# Side-chain replacements in a minibinder against a bacterial DUF3795 domain-containing protein

The target is a bacterial DUF3795 domain-containing protein: MTKMLSMCGLDCAACPAFIAHQTNDEALREKTAAEWSQQFHVEFKPADINCVGCLTVQGAHIGHCSECEIRKCGLPRKVNNCALCSDYPCQTISNFLANVPPAQANLDGVRRARQN

The starting minibinder is: QSIAELMREAMRTEDFEEISRRFSARYKRLSSLKDSARARRLRRESRHLFFAFQVIKKTATRERAAQ

The predicted pose of the binder on its target:
Amino acid sequence: MTKMLSMCGLDCAACPAFIAHQTNDEALREKTAAEWSQQFHVEFKPADINCVGCLTVQGAHIGHCSECEIRKCGLPRKVNNCALCSDYPCQTISNFLANVPPAQANLDGVRRARQN
Amino acid sequence: QSIAELMREAMRTEDFEEISRRFSARYKRLSSLKDSARARRLRRESRHLFFAFQVIKKTATRERAAQ
């Protein structure tokens, strides 16, 4: 399986909102909205479960994308993820990655591949 | 137990209940803070970690199925 890395190193291909949007799967939207609403005590509606991916500017996104400081920083810099930024690792991305080992591993892999 | 440790354990066992409770409790506490730039940032960062958890949960399931 090919990963679709977001700016912060998450794999958008594994995100339920991306999957539901890509496949137009209303049952997955309903299930995801219910699960997310319960877990965060915030109402998510099926219509909220749409995303074209972090790096794609035009199209539907989950609410986080519009407020994400990492995405807002990286898009104008025209990098495909933070591992490709000359300032990597800055404090902003470091604070996030400290709690998210799989994203750290993904960005480490990008750095290693760049060295070749 | 840190969020990173909970995340690794949840991926290994496919039991995401404890880390889900931690995110829910943490966000509830942050939602009770007086409105400020700091409070809004902390809530925003917590939402980011929540979405990260959702992606990681799905990724772990897919990687196990591929083995």
């Amino acid at each position: 399986m090919t990963k679709m890395l977001s700016m912060c190193g998450l794999d958008c291909a594994a995100c339920p909102a991306f999957i539901a949007h890509q496949t137009n799967d209303e049952a997955l939207r309903e299930k995801t909205a219910a699960e997310w609403s319960q877990q965060f005590h915030v109402e998510f509606k099926p219509a909220d479960i749409n995303c074209v991916g972090c790096l794609t500017v035009q199209g539907a996104h989950i609410g986080h994308c519009s407020e994400c400081e990492i995405r807002k920083c990286g898009l104008p810099r025209k990098v495909n993820n933070c591992a490709l930024c000359s300032d990597y690792p800055c404090q902003t991305i470091s604070n996030f990655l400290a709690n998210v080992p799989p994203a750290q591993a993904n960005l480490d892999g990008v750095r290693r591949a760049r060295q070749n | 137990q840190s969020i990173a440790e909970l995340m690794r354990e949840a991926m290994r066992t496919e039991d995401f209940e404890e880390i889900s409770r931690r995110f829910s409790a943490r966000y509830k506490r942050l939602s009770s803070l007086k409105d400020s730039a700091r409070a809004r940032r902390l809530r925003r960062e917590s939402r980011h970690l929540f979405f990260a958890f959702q992606v990681i949960k799905k990724t772990a399931t897919r990687e196990r199925a591929a083995q």

All structures and effects on binding described here are computed, not measured.

## Phe50 to Met and Lys58 to Ala

Against the starting design, the variant with Phe50 to Met and Lys58 to Ala is predicted to bind better. On binder helix 3, the flexible methionine keeps the target's Gln39 and Phe40 but gives up Trp36. Lysine lies against target Ala14 and Ile19, whereas alanine only grazes Ala14 and Pro16. Helix 2 gains contacts with target His41, which may outweigh losses elsewhere. Neither replacement can be credited alone, and both pass into the current lead.

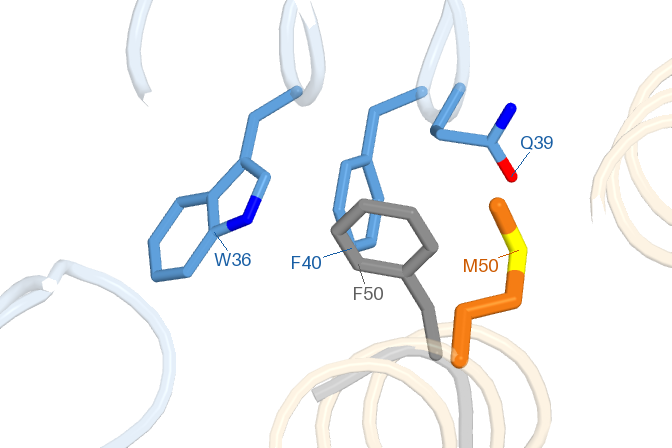
Phe50 to Met, with the old side chain in gray, the new one in orange, and target Trp36, Gln39 and Phe40 in blue. Throughout, dashed lines are the polar contacts of just the one model drawn; a bond that most other predictions lack is treated as absent in the text.

## Ala52 to Met and Thr59 to Ile

On this prediction, Ala52 to Met with Thr59 to Ile would make binding far weaker. On helix 3, Ala52 nestles among target Leu10, Phe96 and Val100, while Thr59 just reaches target Ala14. The variant cannot be placed reliably, so its contacts are unknown, although methionine plausibly overfills the alanine's space. The pair is dropped.

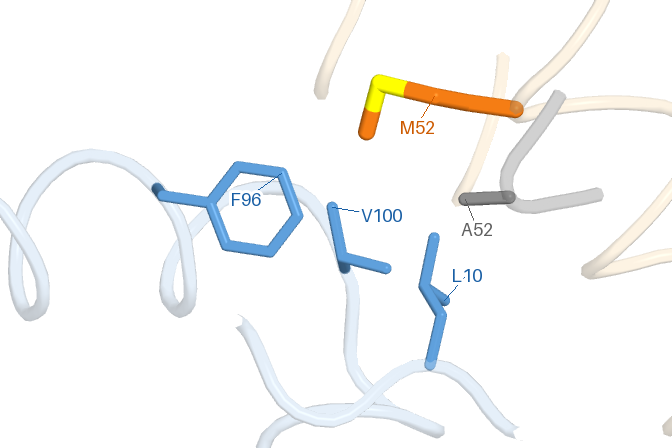
Ala52 to Met, with target Leu10, Phe96 and Val100.

## Phe51 to Leu

Once Phe51 to Leu is introduced, the binder is expected to be neither tighter nor weaker. Both side chains reach from helix 3 to target Trp36, Ile62 and His64, suggesting that hydrophobic bulk matters more here than aromaticity. The current lead keeps Phe51.

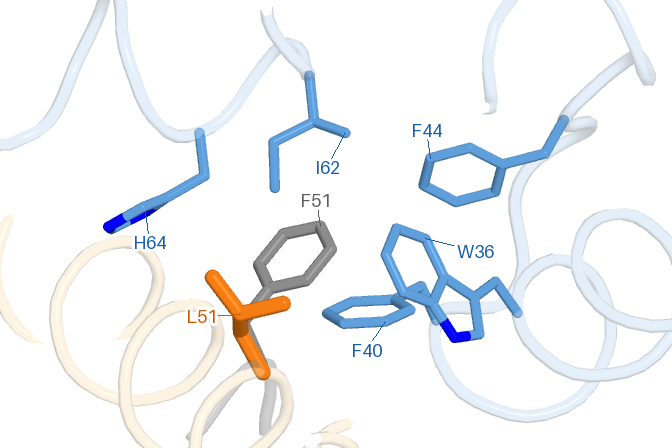
Phe51 to Leu, with target Trp36, Phe40, Phe44, Ile62 and His64.

## Leu49 to Phe and Ala52 to Leu

Compared with the current lead, Leu49 to Phe with Ala52 to Leu gives far worse predicted binding. Phe49 adds target Val100 to the existing Phe96 and Asn99 contacts, while Leu52 keeps target Leu10 and Phe96 but loses Val100. The salt bridge from binder Arg47 to target Glu67 also disappears. Extra bulk may displace helix 3, although this trial cannot apportion the blame. Neither replacement is kept.

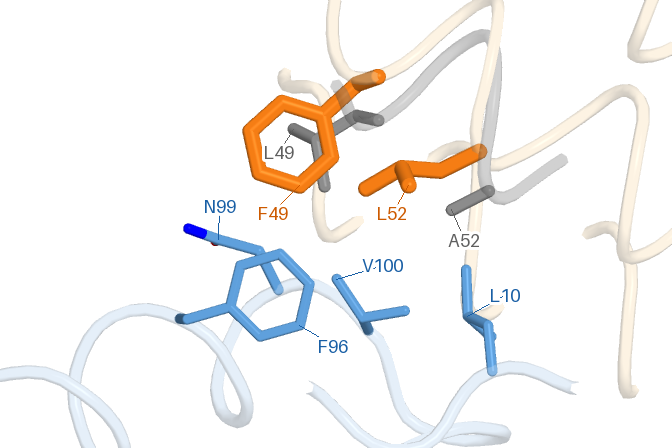
Leu49 to Phe and Ala52 to Leu, with target Leu10, Phe96, Asn99 and Val100.

## Phe23 to Met

As modelled, Phe23 to Met would make binding stronger. The helix 2 phenylalanine has no stable target contact, and methionine only brushes target Gln39, so the benefit is probably indirect. Although some contacts are lost, binder Arg8 and Ser20 gain hydrogen bonds to target Asn99 and Gln39 respectively, and binder Tyr27 returns to target Phe40. Met23 joins the current lead.

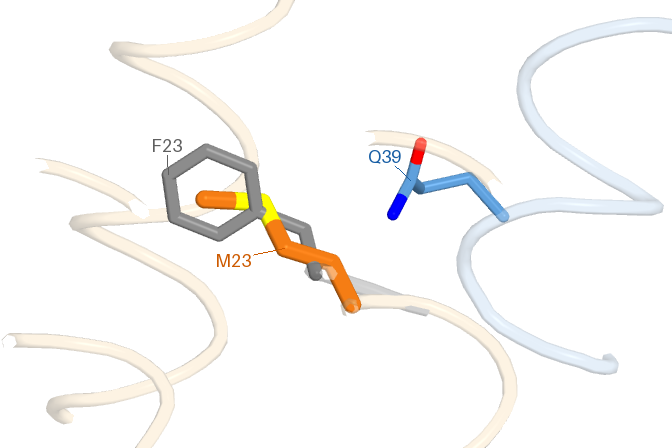
Phe23 to Met, with target Gln39.

## Ala25 to Leu

With Ala25 to Leu in place, predicted affinity is about the same. Either residue only skims target His41 from helix 2, so the added hydrophobic surface apparently finds little to cover. Ala25 stays.

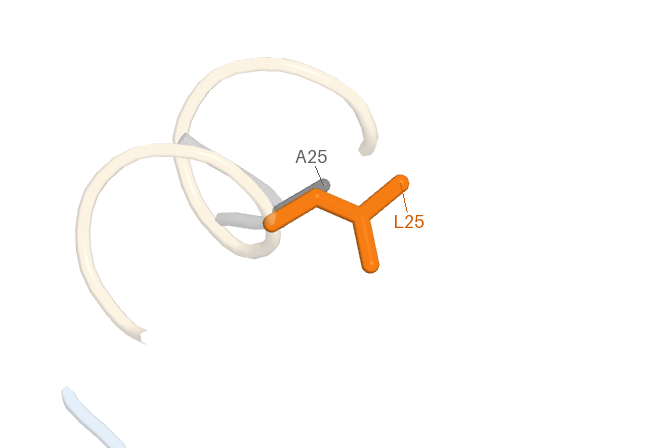
Ala25 to Leu, with no target residue near enough to draw.

## His48 to Thr

The His48 to Thr variant is computed to bind about as well as the current lead. The smaller helix 3 residue loses target Cys8 but retains His64 and Phe96, while binder Ser24 regains a hydrogen bond to the backbone of target Gln39. The imidazole ring seems dispensable, but the replacement is not adopted.

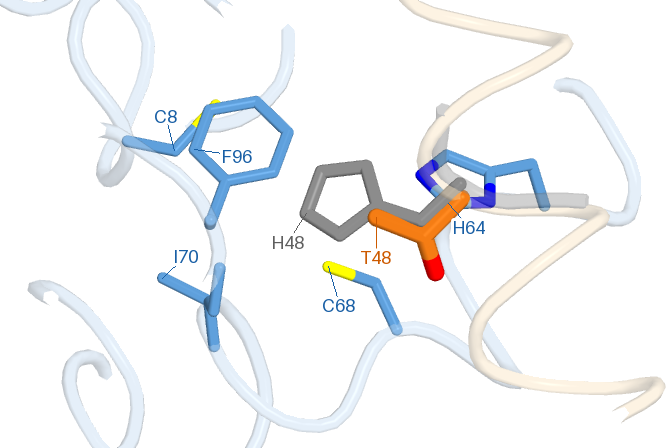
His48 to Thr, with target Cys8, His64, Cys68, Ile70 and Phe96.

## Leu49 to Phe

On this prediction, Leu49 to Phe alone would make little difference to binding. Leucine now contacts only target Phe96, and the ring adds Asn99 and Val100 without evident benefit. This tolerance points to Leu52 as the likelier cause of the earlier paired loss, although the current lead has since changed. Leu49 is retained.

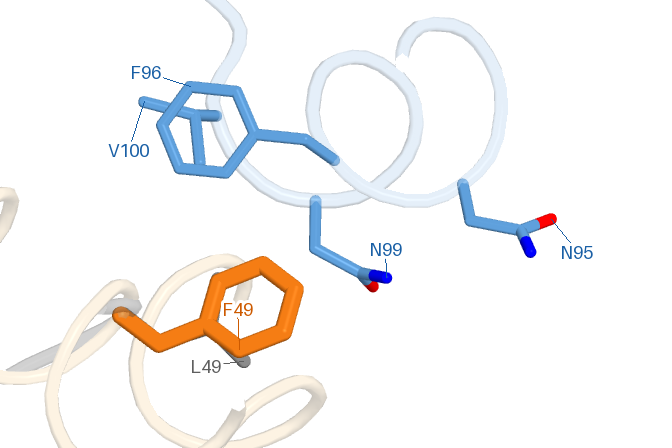
Leu49 to Phe, with target Asn95, Phe96, Asn99 and Val100.

## Ser24 to Arg and Ser32 to Lys

Once Ser24 to Arg and Ser32 to Lys enter helix 2, modelled binding is neither tighter nor weaker. Ser24 hydrogen-bonds to target His41 and the Gln38 backbone. Arginine lies along both, keeps the bond from its own backbone to His41, and bonds to target Gln39 as binder Gln54 ceases to. These exchanges may cancel out. Position 32 makes no lasting contact either way, and both serines stay.

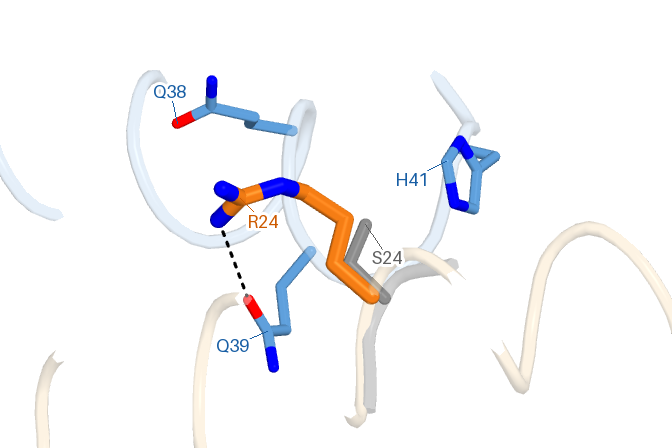
Ser24 to Arg, with target Gln38, Gln39 and His41.

## Ser31 to Leu and Thr59 to Glu

Set against the current lead, the variant with Ser31 to Leu and Thr59 to Glu is predicted to bind better. Unlike serine, Leu31 on helix 2 rests against target His41. On helix 3, Glu59 makes fuller contact with target Ala14 than threonine does, despite approaching the like charge of target Asp11. Binder Met7 also gains target Val100. Added packing may explain the improvement, but the two contributions are not separated. Both replacements are carried forward.

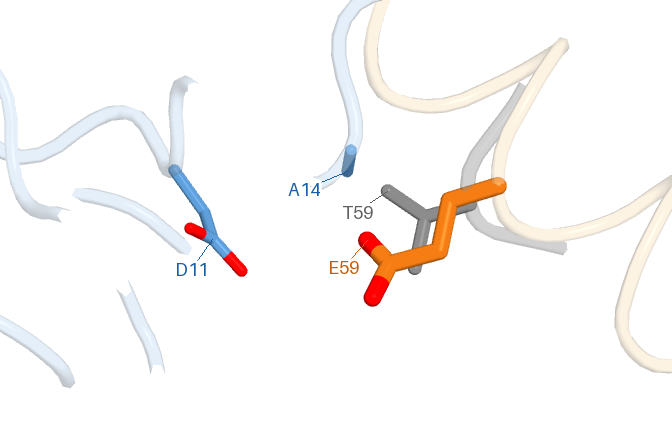
Thr59 to Glu, with target Asp11 and Ala14.

## Arg44 to Met and Lys57 to Arg

As computed, Arg44 to Met with Lys57 to Arg would leave binding much the same. Arg44 hardly reaches target Glu67 and Glu69, whereas methionine settles against Glu69. Either basic residue at position 57 grazes target Glu35, with arginine also brushing Gln39. Both helix 3 positions appear peripheral, and neither replacement is kept.

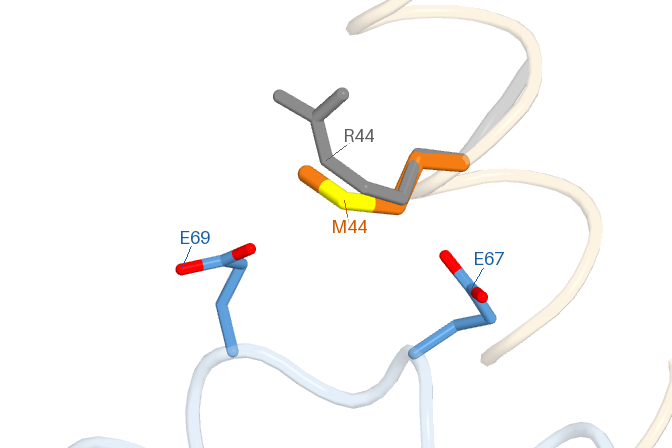
Arg44 to Met, with target Glu67 and Glu69.

## Ser24 to Tyr and Ala52 to Gln

Once Ser24 to Tyr and Ala52 to Gln are introduced, the design is predicted to become a far weaker binder. Tyrosine touches target Gln38 and His41 but forfeits the serine's hydrogen bonds to them. Glutamine bonds to target His64 but loses Val100, bringing a polar amide beside hydrophobic Leu10 and Phe96. Either replacement could be responsible, though crowding would fit all three larger residues tried at position 52. The current lead stands.

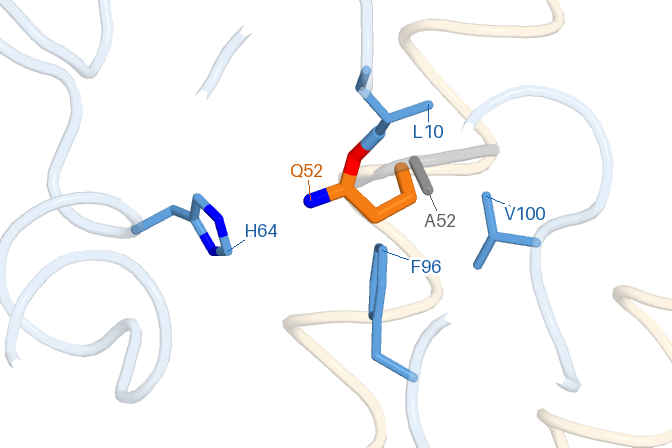
Ala52 to Gln, with target Leu10, His64, Phe96 and Val100.

## Ser20 to His and Arg47 to Val

The variant with Ser20 to His and Arg47 to Val roughly matches the current lead in predicted binding. On helix 2, histidine trades the serine's hydrogen bond to target Gln39 for one to the Glu35 backbone. On helix 3, valine keeps target Phe40 but loses the salt bridge to Glu67. A new bridge from binder Lys57 to target Glu35 may compensate. The pair is set aside.

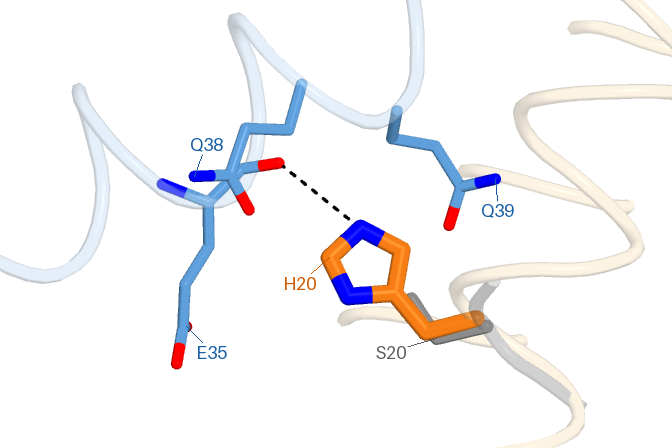
Ser20 to His, with target Glu35, Gln38 and Gln39.

## Ala4 to Glu and Lys28 to Tyr

On this prediction, Ala4 to Glu with Lys28 to Tyr would make binding no different. On helix 1, Glu4 meets target Asn99 more fully than alanine does, but binder Arg8 loses its packing there. On helix 2, tyrosine leans on target His41 just as lysine does. Contacts seem mostly redistributed, and the current lead is unchanged.

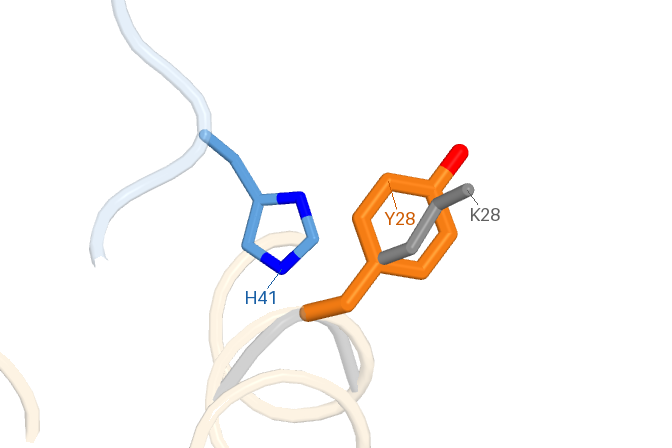
Lys28 to Tyr, with target His41.

## Arg8 to His

With Arg8 to His introduced, the binder is expected to hold about as tightly as before. Histidine preserves the packing and hydrogen bond from helix 1 to target Asn99 and adds a bond to the Ala98 backbone. Such a bond may yield little if it merely replaces one to water. Arg8 stays.

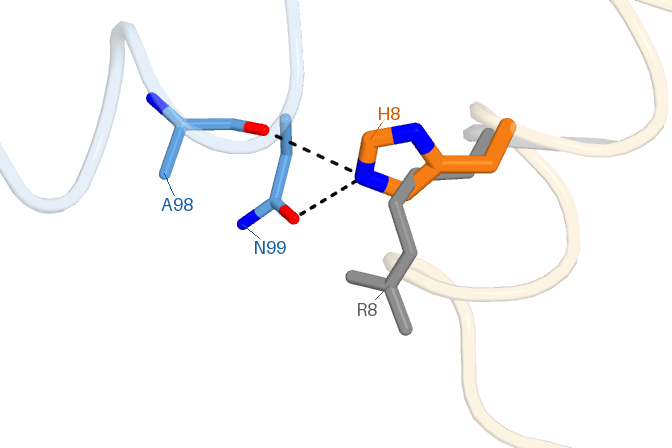
Arg8 to His, with target Ala98 and Asn99.

## Tyr27 to Val

Relative to the current lead, the Tyr27 to Val variant is predicted to bind worse. Valine keeps target Phe40 and adds His41, but binder Arg47 and Met50 lose their packing with target Phe40 and Gln39 respectively. A short, branched side chain may support this cluster less well than a ring, and valine is also a poorer helix former. Tyr27 is retained on helix 2.

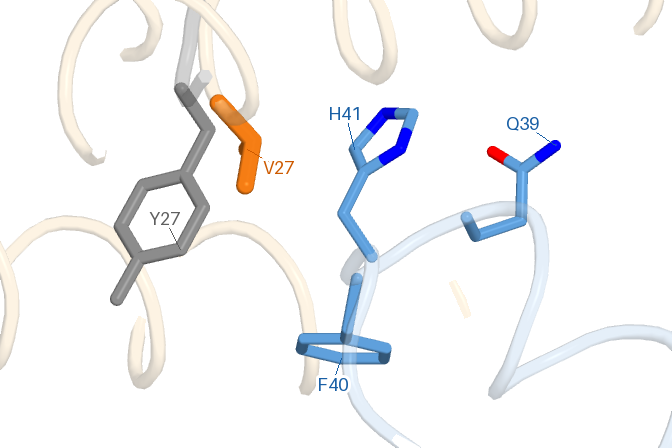
Tyr27 to Val, with target Gln39, Phe40 and His41.

## The resulting design and the target's preferences

The best design overall combines Phe23 to Met, Ser31 to Leu, Phe50 to Met, Lys58 to Ala and Thr59 to Glu. It is predicted to bind far better than the start, through a confidently modelled interface.

Its sequence is: QSIAELMREAMRTEDFEEISRRMSARYKRLLSLKDSARARRLRRESRHLMFAFQVIKAEATRERAAQ

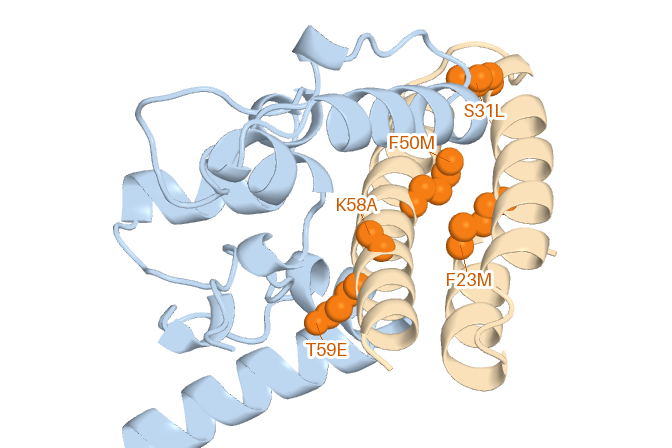
The whole complex, with the target in pale blue, the binder in pale orange, and side chains that differ from the start as orange spheres.

The predictions favor a largely hydrophobic face on binder helix 3. Phenylalanine or leucine suits position 51, against target Trp36, Ile62 and His64, and either suits position 49, against target Phe96. Alanine is preferred at position 52, among target Leu10, Phe96 and Val100. Binder Met50 and Ala58 are favored as a pair, as are Leu31 and Glu59.

On helix 2, the favored residues are methionine at position 23, a hydrogen-bonding serine or arginine at 24, and tyrosine at 27, facing the target's Gln38 to His41 stretch. Helix 1 covers target Asn99 to Pro102 with binder Met7, Met11 and a hydrogen-bonding arginine or histidine at position 8.

The predictions argue against shrinking binder Tyr27 to valine and, above all, against enlarging Ala52, although every enlargement comes with a second replacement. Extra contacts at binder positions 4, 8, 44 and 49 bring no evident gain in predicted affinity.